Interviewer: The target is an Actinomycetes response regulator with a CheY-like receiver domain and a winged-helix DNA-binding domain.

Its sequence, possibly a single domain, is: MHVLGELRVDTAARRVLLAGTEVVLTAKEFAVLEQLVVRAGEVVSKAEILEHVWDFAYEGDLDIVEVYVSALRRKLGAGLIGTVRGAGYRLERPEAAR

The starting antibody Fv, numbered sequentially along each chain, is: VH: QVQLVQSGAEVKKPGSSVKVSCKASGGNFSFSLFGWVRQAPGQGLEWMGVIFPGLSLTDYPQRFQGRVTITADESTATAYMELRSLRSDDTAVYYCARYELFSPSGISGFYWGQGTLVTVSS VL: DIQMTQSPSSLSASVGDRVTITCRASDMIYNKLNWYQHKPGEAPKLLIYSASKLDTGVPSRFSGSGSGTDFTLTINNLQPEDFATYYCQQHSFSSSSFGGGTKVEIK

The predicted pose of the binder on its target:
Amino acid sequence: MHVLGELRVDTAARRVLLAGTEVVLTAKEFAVLEQLVVRAGEVVSKAEILEHVWDFAYEGDLDIVEVYVSALRRKLGAGLIGTVRGAGYRLERPEAAR
Amino acid sequence: QVQLVQSGAEVKKPGSSVKVSCKASGGNFSFSLFGWVRQAPGQGLEWMGVIFPGLSLTDYPQRFQGRVTITADESTATAYMELRSLRSDDTAVYYCARYELFSPSGISGFYWGQGTLVTVSS
Amino acid sequence: DIQMTQSPSSLSASVGDRVTITCRASDMIYNKLNWYQHKPGEAPKLLIYSASKLDTGVPSRFSGSGSGTDFTLTINNLQPEDFATYYCQQHSFSSSSFGGGTKVEIK
């Protein structure tokens, strides 16, 4: 179970709740979110996400990761996943001063 | 063989809408990006937006937000671009462009339709 | 939104010349840059993808270089059929944009 502000991600049950309401994700959307949640606060590269979420036998452009991150931002909130230019993505922790 | 075939030329009145189609053959429709690009007379190439049909996920530049809608129909392997509230300066050739996100090594994965002339005049 | 600044806007050259066209991105795009040749009445023709890879059937006198934000298209031994307008494009799902174009005219 991972909790980040109003976000709850249950990796065992493969469920996501935002402010107490379940958000339905595709298998790949959940897999991408999982990569970020287990390393919350850390930068995860697009290549790492691609390798863990899509089979190694598939030759894929890193743009597929960008598509799925865009989908996650629309479902979970634009501020949830931050882009770190040149490095990858980071699950943003809610700021206390906000 | 990947091929993109667009609908034919159209003449439209100001204030109306146009919907251009782009039928794809070959490749994997659901794992491709379909973008739309236009060129007005004497102007450069202008990006209008994109769809990822696998998630029905779209993205538009701010200048086209609210005026353009890009859709896709997986059953017919066809992408569409609708531009509303047409003005005379929307007269242009409209292209669909495809990018395959999973391509064999050494293949670019970029393909273009033949273009569709849309003329907006009274 | 990433702006692509392409220069020059036009140039004149003779057959056999070497010409250089540049594009600068307003933000990091790594190698996600394509070069196109565009002639009136035709769809854009891809020349270079991933900044430096030659598309199938494109003559080896075309080459692309650069990464990050600064990119160059070079045409060696300019031929009469190379008279065209050239565009760079940065391409990603969240953003795509074209440079303003470079019209290459033969002296």

Designer: All structures and binding effects here are computed, and none has been checked by experiment.

Interviewer: What does Y to K at heavy-chain position 99 do?

Designer: This mutant is predicted to bind better and becomes the baseline. The tyrosine rests against target D61 and hydrogen bonds to it, whereas lysine forms salt bridges with both D61 and D63. A positive charge probably suits this acidic pair. Nearby, heavy-chain S103 gains a backbone hydrogen bond with target E59.

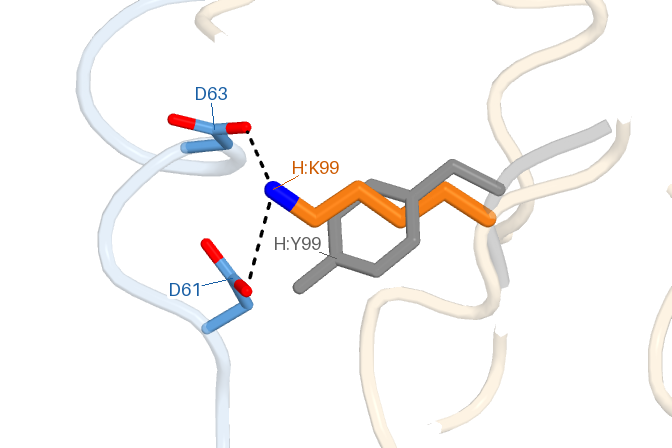
Y to K at heavy-chain position 99, with the old side chain gray, the new one orange, and target D61 and D63 blue. The close-ups each come from a single predicted structure, whose polar contacts are dashed; a bond that most other predictions lack is treated as absent in the text.

Interviewer: How about L to H at heavy-chain position 57, with D to P at light-chain position 27 and F to L at light-chain position 93?

Designer: Predicted binding is far worse. In the baseline, heavy-chain L57 lies across target V67, S70, A71 and R74, light-chain F93 touches the same helix, and light-chain D27 pairs with target R85. The mutant cannot be placed reliably, so which loss matters is unclear.

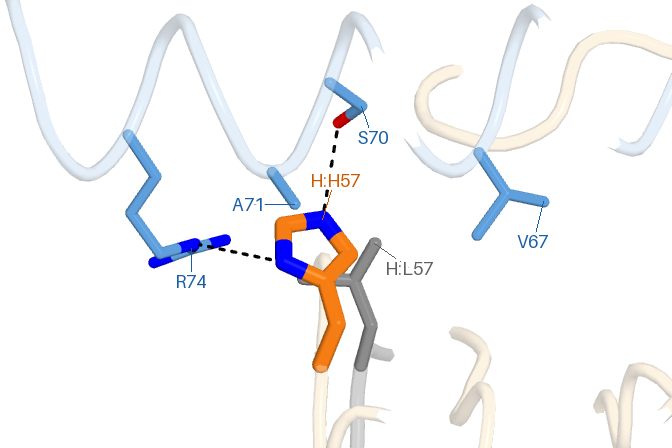
L to H at heavy-chain position 57, with target V67, S70, A71 and R74.

Interviewer: And heavy-chain F to L at position 31 and L to Q at position 57, plus light-chain F to L at position 93?

Designer: This is also predicted to bind far worse. Heavy-chain Q57 adds hydrogen bonds to the target helix, but heavy-chain L31 only grazes target I64, where phenylalanine packs, and light-chain L93 loses target S70. The polar bonds may not repay the lost nonpolar contact, though no change is isolated.

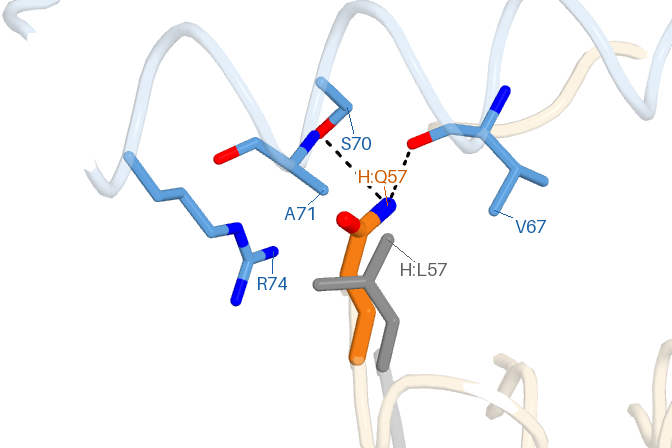
L to Q at heavy-chain position 57, with target V67, S70, A71 and R74.

Interviewer: What about H to F at light-chain position 91?

Designer: Predicted binding is about the same, so histidine stays. Either ring only brushes target D63.

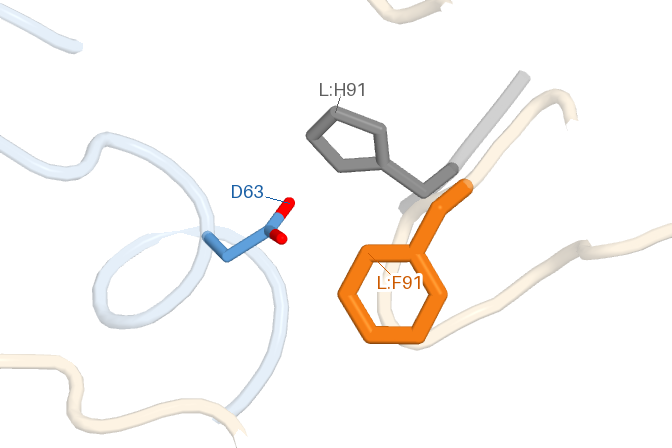
H to F at light-chain position 91, with target D63.

Interviewer: What comes of heavy-chain F to N at position 31 and S to G at position 103?

Designer: The pair is predicted to bind better, and both join the baseline. Heavy-chain N31 gives up the packing against target I64, and heavy-chain G103 loses the backbone bond with target E59. However, heavy-chain L101 and I107 gain contact with target D63 and D61, respectively. Their loop, CDR-H3, may settle better against the acidic patch, but neither change can be credited alone.

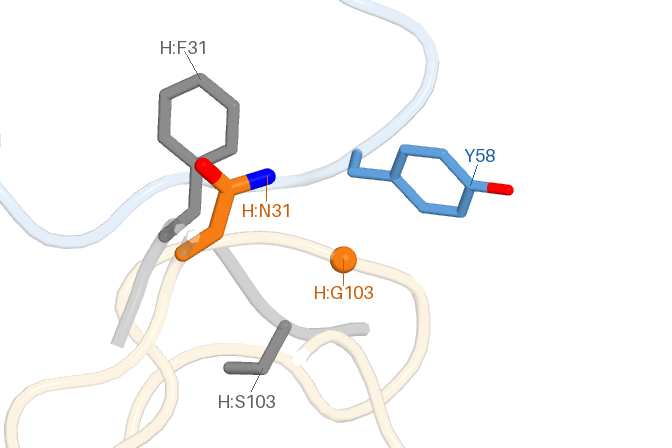
Heavy-chain S to G at position 103 and F to N at position 31, with target Y58 and the old binder overlaid on the new pose.

Interviewer: Suppose the heavy chain takes L to D at position 55, F to L at position 102 and I to L at position 107?

Designer: That mutant is predicted to bind far worse, with no dependable placement. In the baseline, heavy-chain L55 meets target Y68, heavy-chain F102 meets target W54 and G60, and heavy-chain I107 meets target G60 and D61. Burying aspartate against an aromatic ring could be costly, but the other changes may contribute.

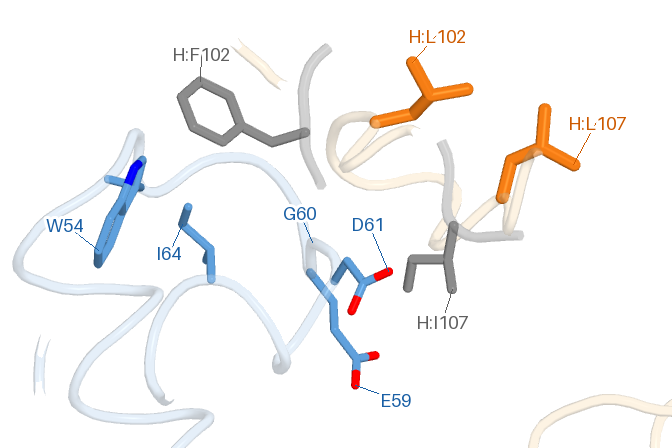
Heavy-chain F to L at position 102 and I to L at position 107, with target W54, G60 and D61.

Interviewer: And F to I at heavy-chain position 102?

Designer: It makes little difference to predicted binding and is not kept. Isoleucine still touches target W54 and trades G60 for I64, apparently an even exchange.

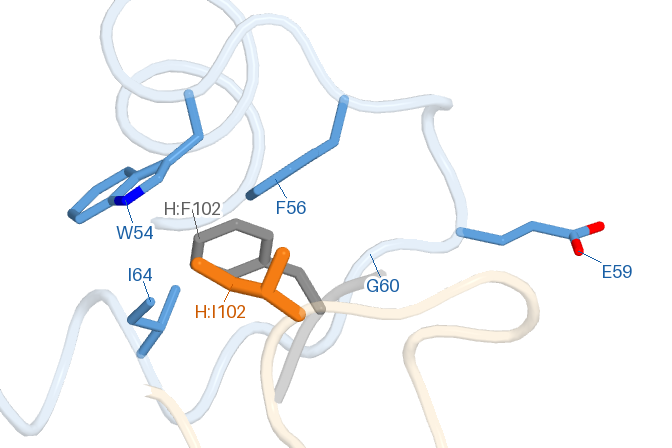
F to I at heavy-chain position 102, with target W54, G60 and I64.

Interviewer: How does H to F at light-chain position 91 fare on the present baseline?

Designer: Again it is predicted to bind about as well, and the baseline stands. Its contact with target D63 remains marginal. Elsewhere, hydrogen bonds to target E59 and E66 appear while some contacts with D61 and D63 disappear, perhaps cancelling out.

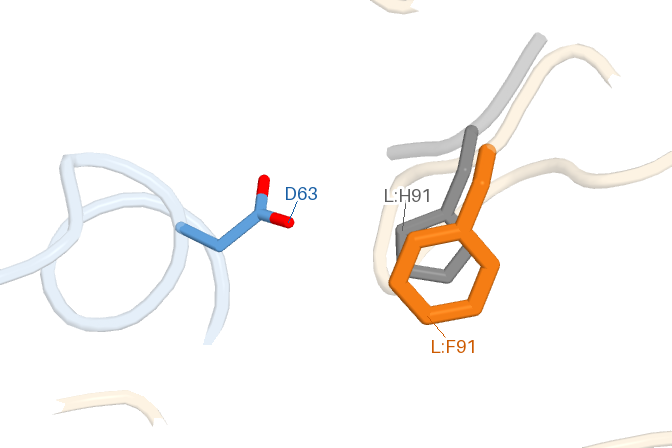
H to F at light-chain position 91, with target D63.

Interviewer: What about L to V at heavy-chain position 101, with light-chain M to D at position 28 and K to E at position 32?

Designer: The combination is predicted to bind worse. Heavy-chain V101 keeps the backbone bond with target D61 but no longer packs against D63. Light-chain E32 gains a salt bridge with target K46, yet now faces a like charge in target E66, the lysine's partner. Either could hurt, while light-chain position 28 hardly reaches target R85 before or after.

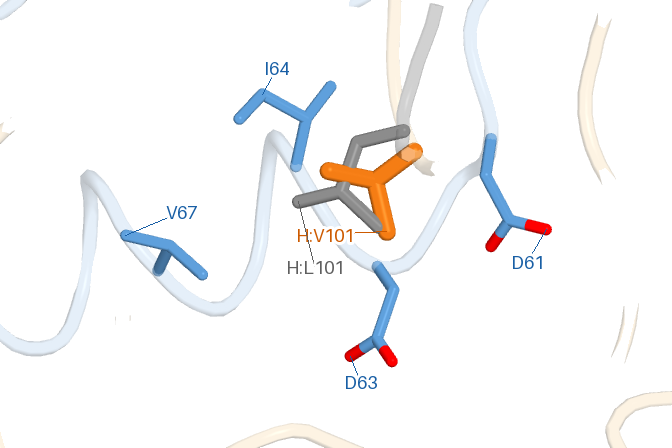
L to V at heavy-chain position 101, with target D61, D63 and I64.

Interviewer: And L to I at heavy-chain position 101 alone?

Designer: Predicted binding is worse, so leucine stays. The contacts do not explain it, since both residues touch target D61, D63 and I64 and make the same backbone bond. Isoleucine, like valine, branches next to the backbone, which may fit poorly here.

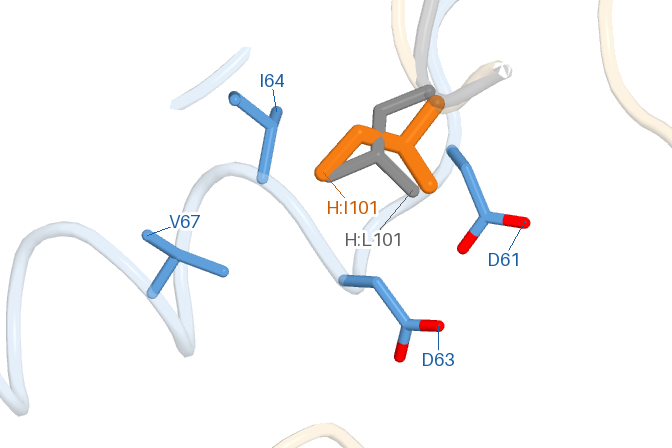
L to I at heavy-chain position 101, with target D61, D63 and I64.

Interviewer: What happens with light-chain Y to F at position 30 and S to E at position 94?

Designer: Binding is predicted to stay level, and neither is adopted. Lacking the hydroxyl, light-chain F30 loses the hydrogen bond to the backbone of target G86, but lies against R85 and G86. Light-chain E94 bonds to target S70, where serine has no stable contact.

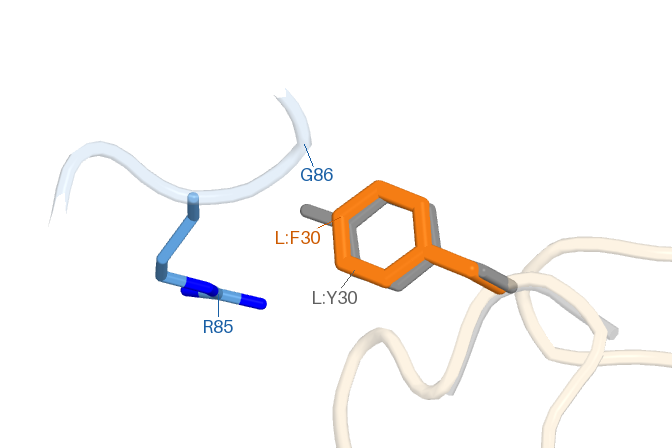
Y to F at light-chain position 30, with target R85 and G86.

Interviewer: And Y to F at light-chain position 30 by itself?

Designer: It too is predicted to match the baseline, which stays. The ring makes the same trade, and the backbone of light-chain M28 gains a hydrogen bond to target R85. This suggests that the hydroxyl is dispensable and that the previous mutant's glutamate adds little.

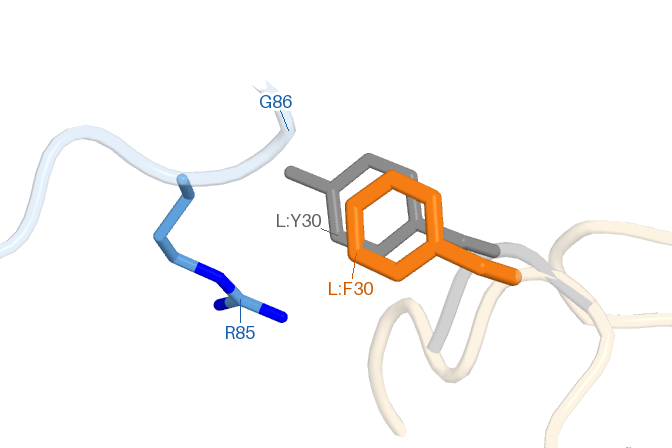
Y to F at light-chain position 30, with target R85 and G86.

Interviewer: What does G to E at heavy-chain position 54 do?

Designer: Predicted binding is essentially unchanged, so glycine remains. It has no lasting target contact, and glutamate only skims target Y68. Heavy-chain F102 picks up target L50 and F56, while other packing against target D61 and D63 is lost.

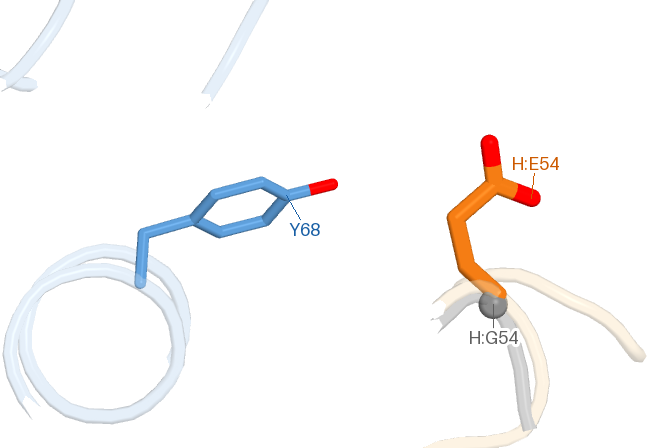
G to E at heavy-chain position 54, with target Y68.

Interviewer: How about heavy-chain L to R at position 55 and L to E at position 57?

Designer: This mutant is predicted to bind far worse. Its contacts look attractive: arginine lies against target V67 and Y68, and glutamate bonds to target S70 and forms a salt bridge with R74. But heavy-chain T58 loses its backbone bond to target R74, and heavy-chain F52 loses target Y68. Stripping water from two charges on this partly nonpolar helix probably costs more than the new bonds return.

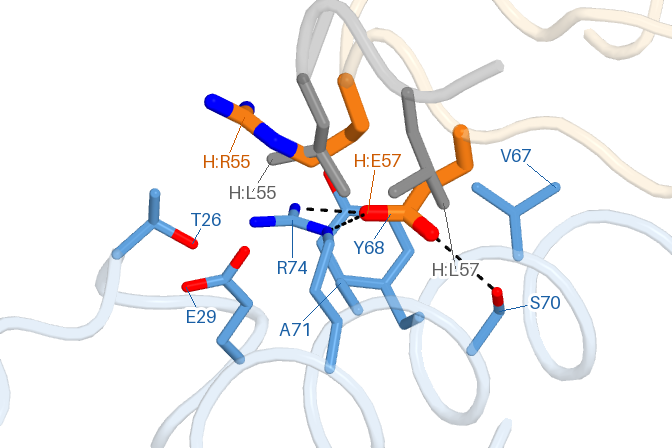
Heavy-chain L to E at position 57 and L to R at position 55, with target V67, Y68, S70 and R74.

Interviewer: And heavy-chain G to I at position 103 with S to Y at position 108?

Designer: Together they are predicted to bind worse. Isoleucine finds no steady partner, and tyrosine, like serine, scarcely meets target D61. Heavy-chain K99 and L101 lose their contacts with target D63, and heavy-chain P104 leaves target Y58. The added bulk may displace the loop.

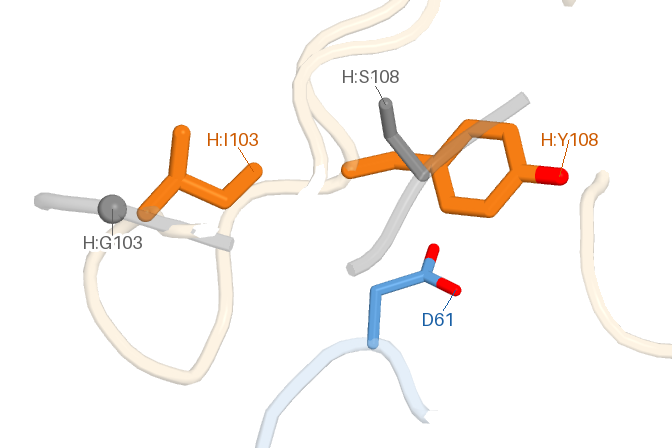
Heavy-chain G to I at position 103 and S to Y at position 108, with target D61 and the old binder overlaid on the new pose.

Interviewer: What about heavy-chain L to N at position 33 and I to M at position 107?

Designer: Predicted binding is far worse, and no trustworthy complex emerges. In the baseline, heavy-chain L33 lightly touches target D63 and V67, and heavy-chain I107 rests on target G60 and D61. Either might support the shape of the binding site, but the cause is unresolved.

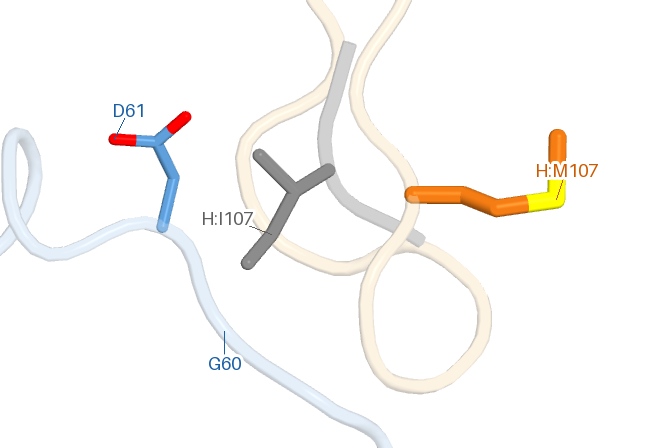
I to M at heavy-chain position 107, with target G60 and D61 and the mutant overlaid on the earlier design's pose.

Interviewer: What if heavy-chain G to E at position 54 and F to I at position 102 accompany light-chain H to F at position 91?

Designer: This mutant is predicted to bind better and becomes the baseline, although each change alone is about neutral. Heavy-chain I102 contacts target W54 and I64 in place of W54 and G60, while heavy-chain E54 and light-chain F91 only graze the target. Heavy-chain K99 gains packing against target D63, and light-chain K32 is no longer close to the like charge of target K46. Small adjustments may be adding up.

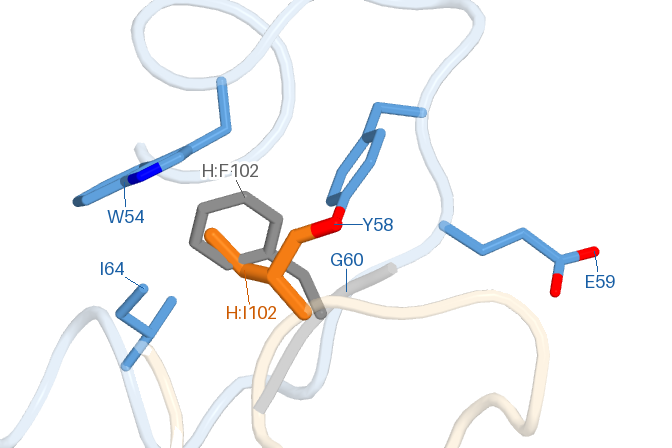
F to I at heavy-chain position 102, with target W54, G60 and I64.

Interviewer: Which design comes out best overall?

Designer: That one, which has a confidently modelled interface and is predicted to bind far better than the start. It carries heavy-chain N31, E54, K99, I102 and G103, and light-chain F91.

Its sequence is: VH: QVQLVQSGAEVKKPGSSVKVSCKASGGNFSNSLFGWVRQAPGQGLEWMGVIFPELSLTDYPQRFQGRVTITADESTATAYMELRSLRSDDTAVYYCARKELIGPSGISGFYWGQGTLVTVSS VL: DIQMTQSPSSLSASVGDRVTITCRASDMIYNKLNWYQHKPGEAPKLLIYSASKLDTGVPSRFSGSGSGTDFTLTINNLQPEDFATYYCQQFSFSSSSFGGGTKVEIK

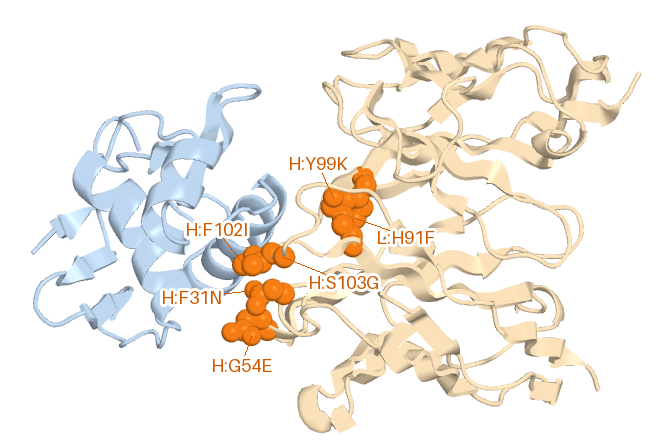
The whole final complex, with the target pale blue, the binder pale orange and side chains that differ from the start as orange spheres.

Interviewer: What does this target want from a binder?

Designer: The predictions favor positive charge at its acidic patch, with heavy-chain K99 meeting target D61 and D63, and light-chain K32 meeting target D63 and E66. Heavy-chain D59 and light-chain D27 complement target R74 and R85, respectively.

They also favor nonpolar side chains along the target helix from I64 to R74, supplied by heavy-chain F52, L55 and L57 and light-chain F93. Leucine is preferred at heavy-chain position 101, while either phenylalanine or isoleucine at 102 can cover target W54.

They argue against early branching at heavy-chain position 101 and, from combined changes only, against polar or charged replacements at heavy-chain positions 55 and 57 or added bulk at 103 and 108. An extra hydrogen bond or salt bridge does not by itself mean better predicted binding.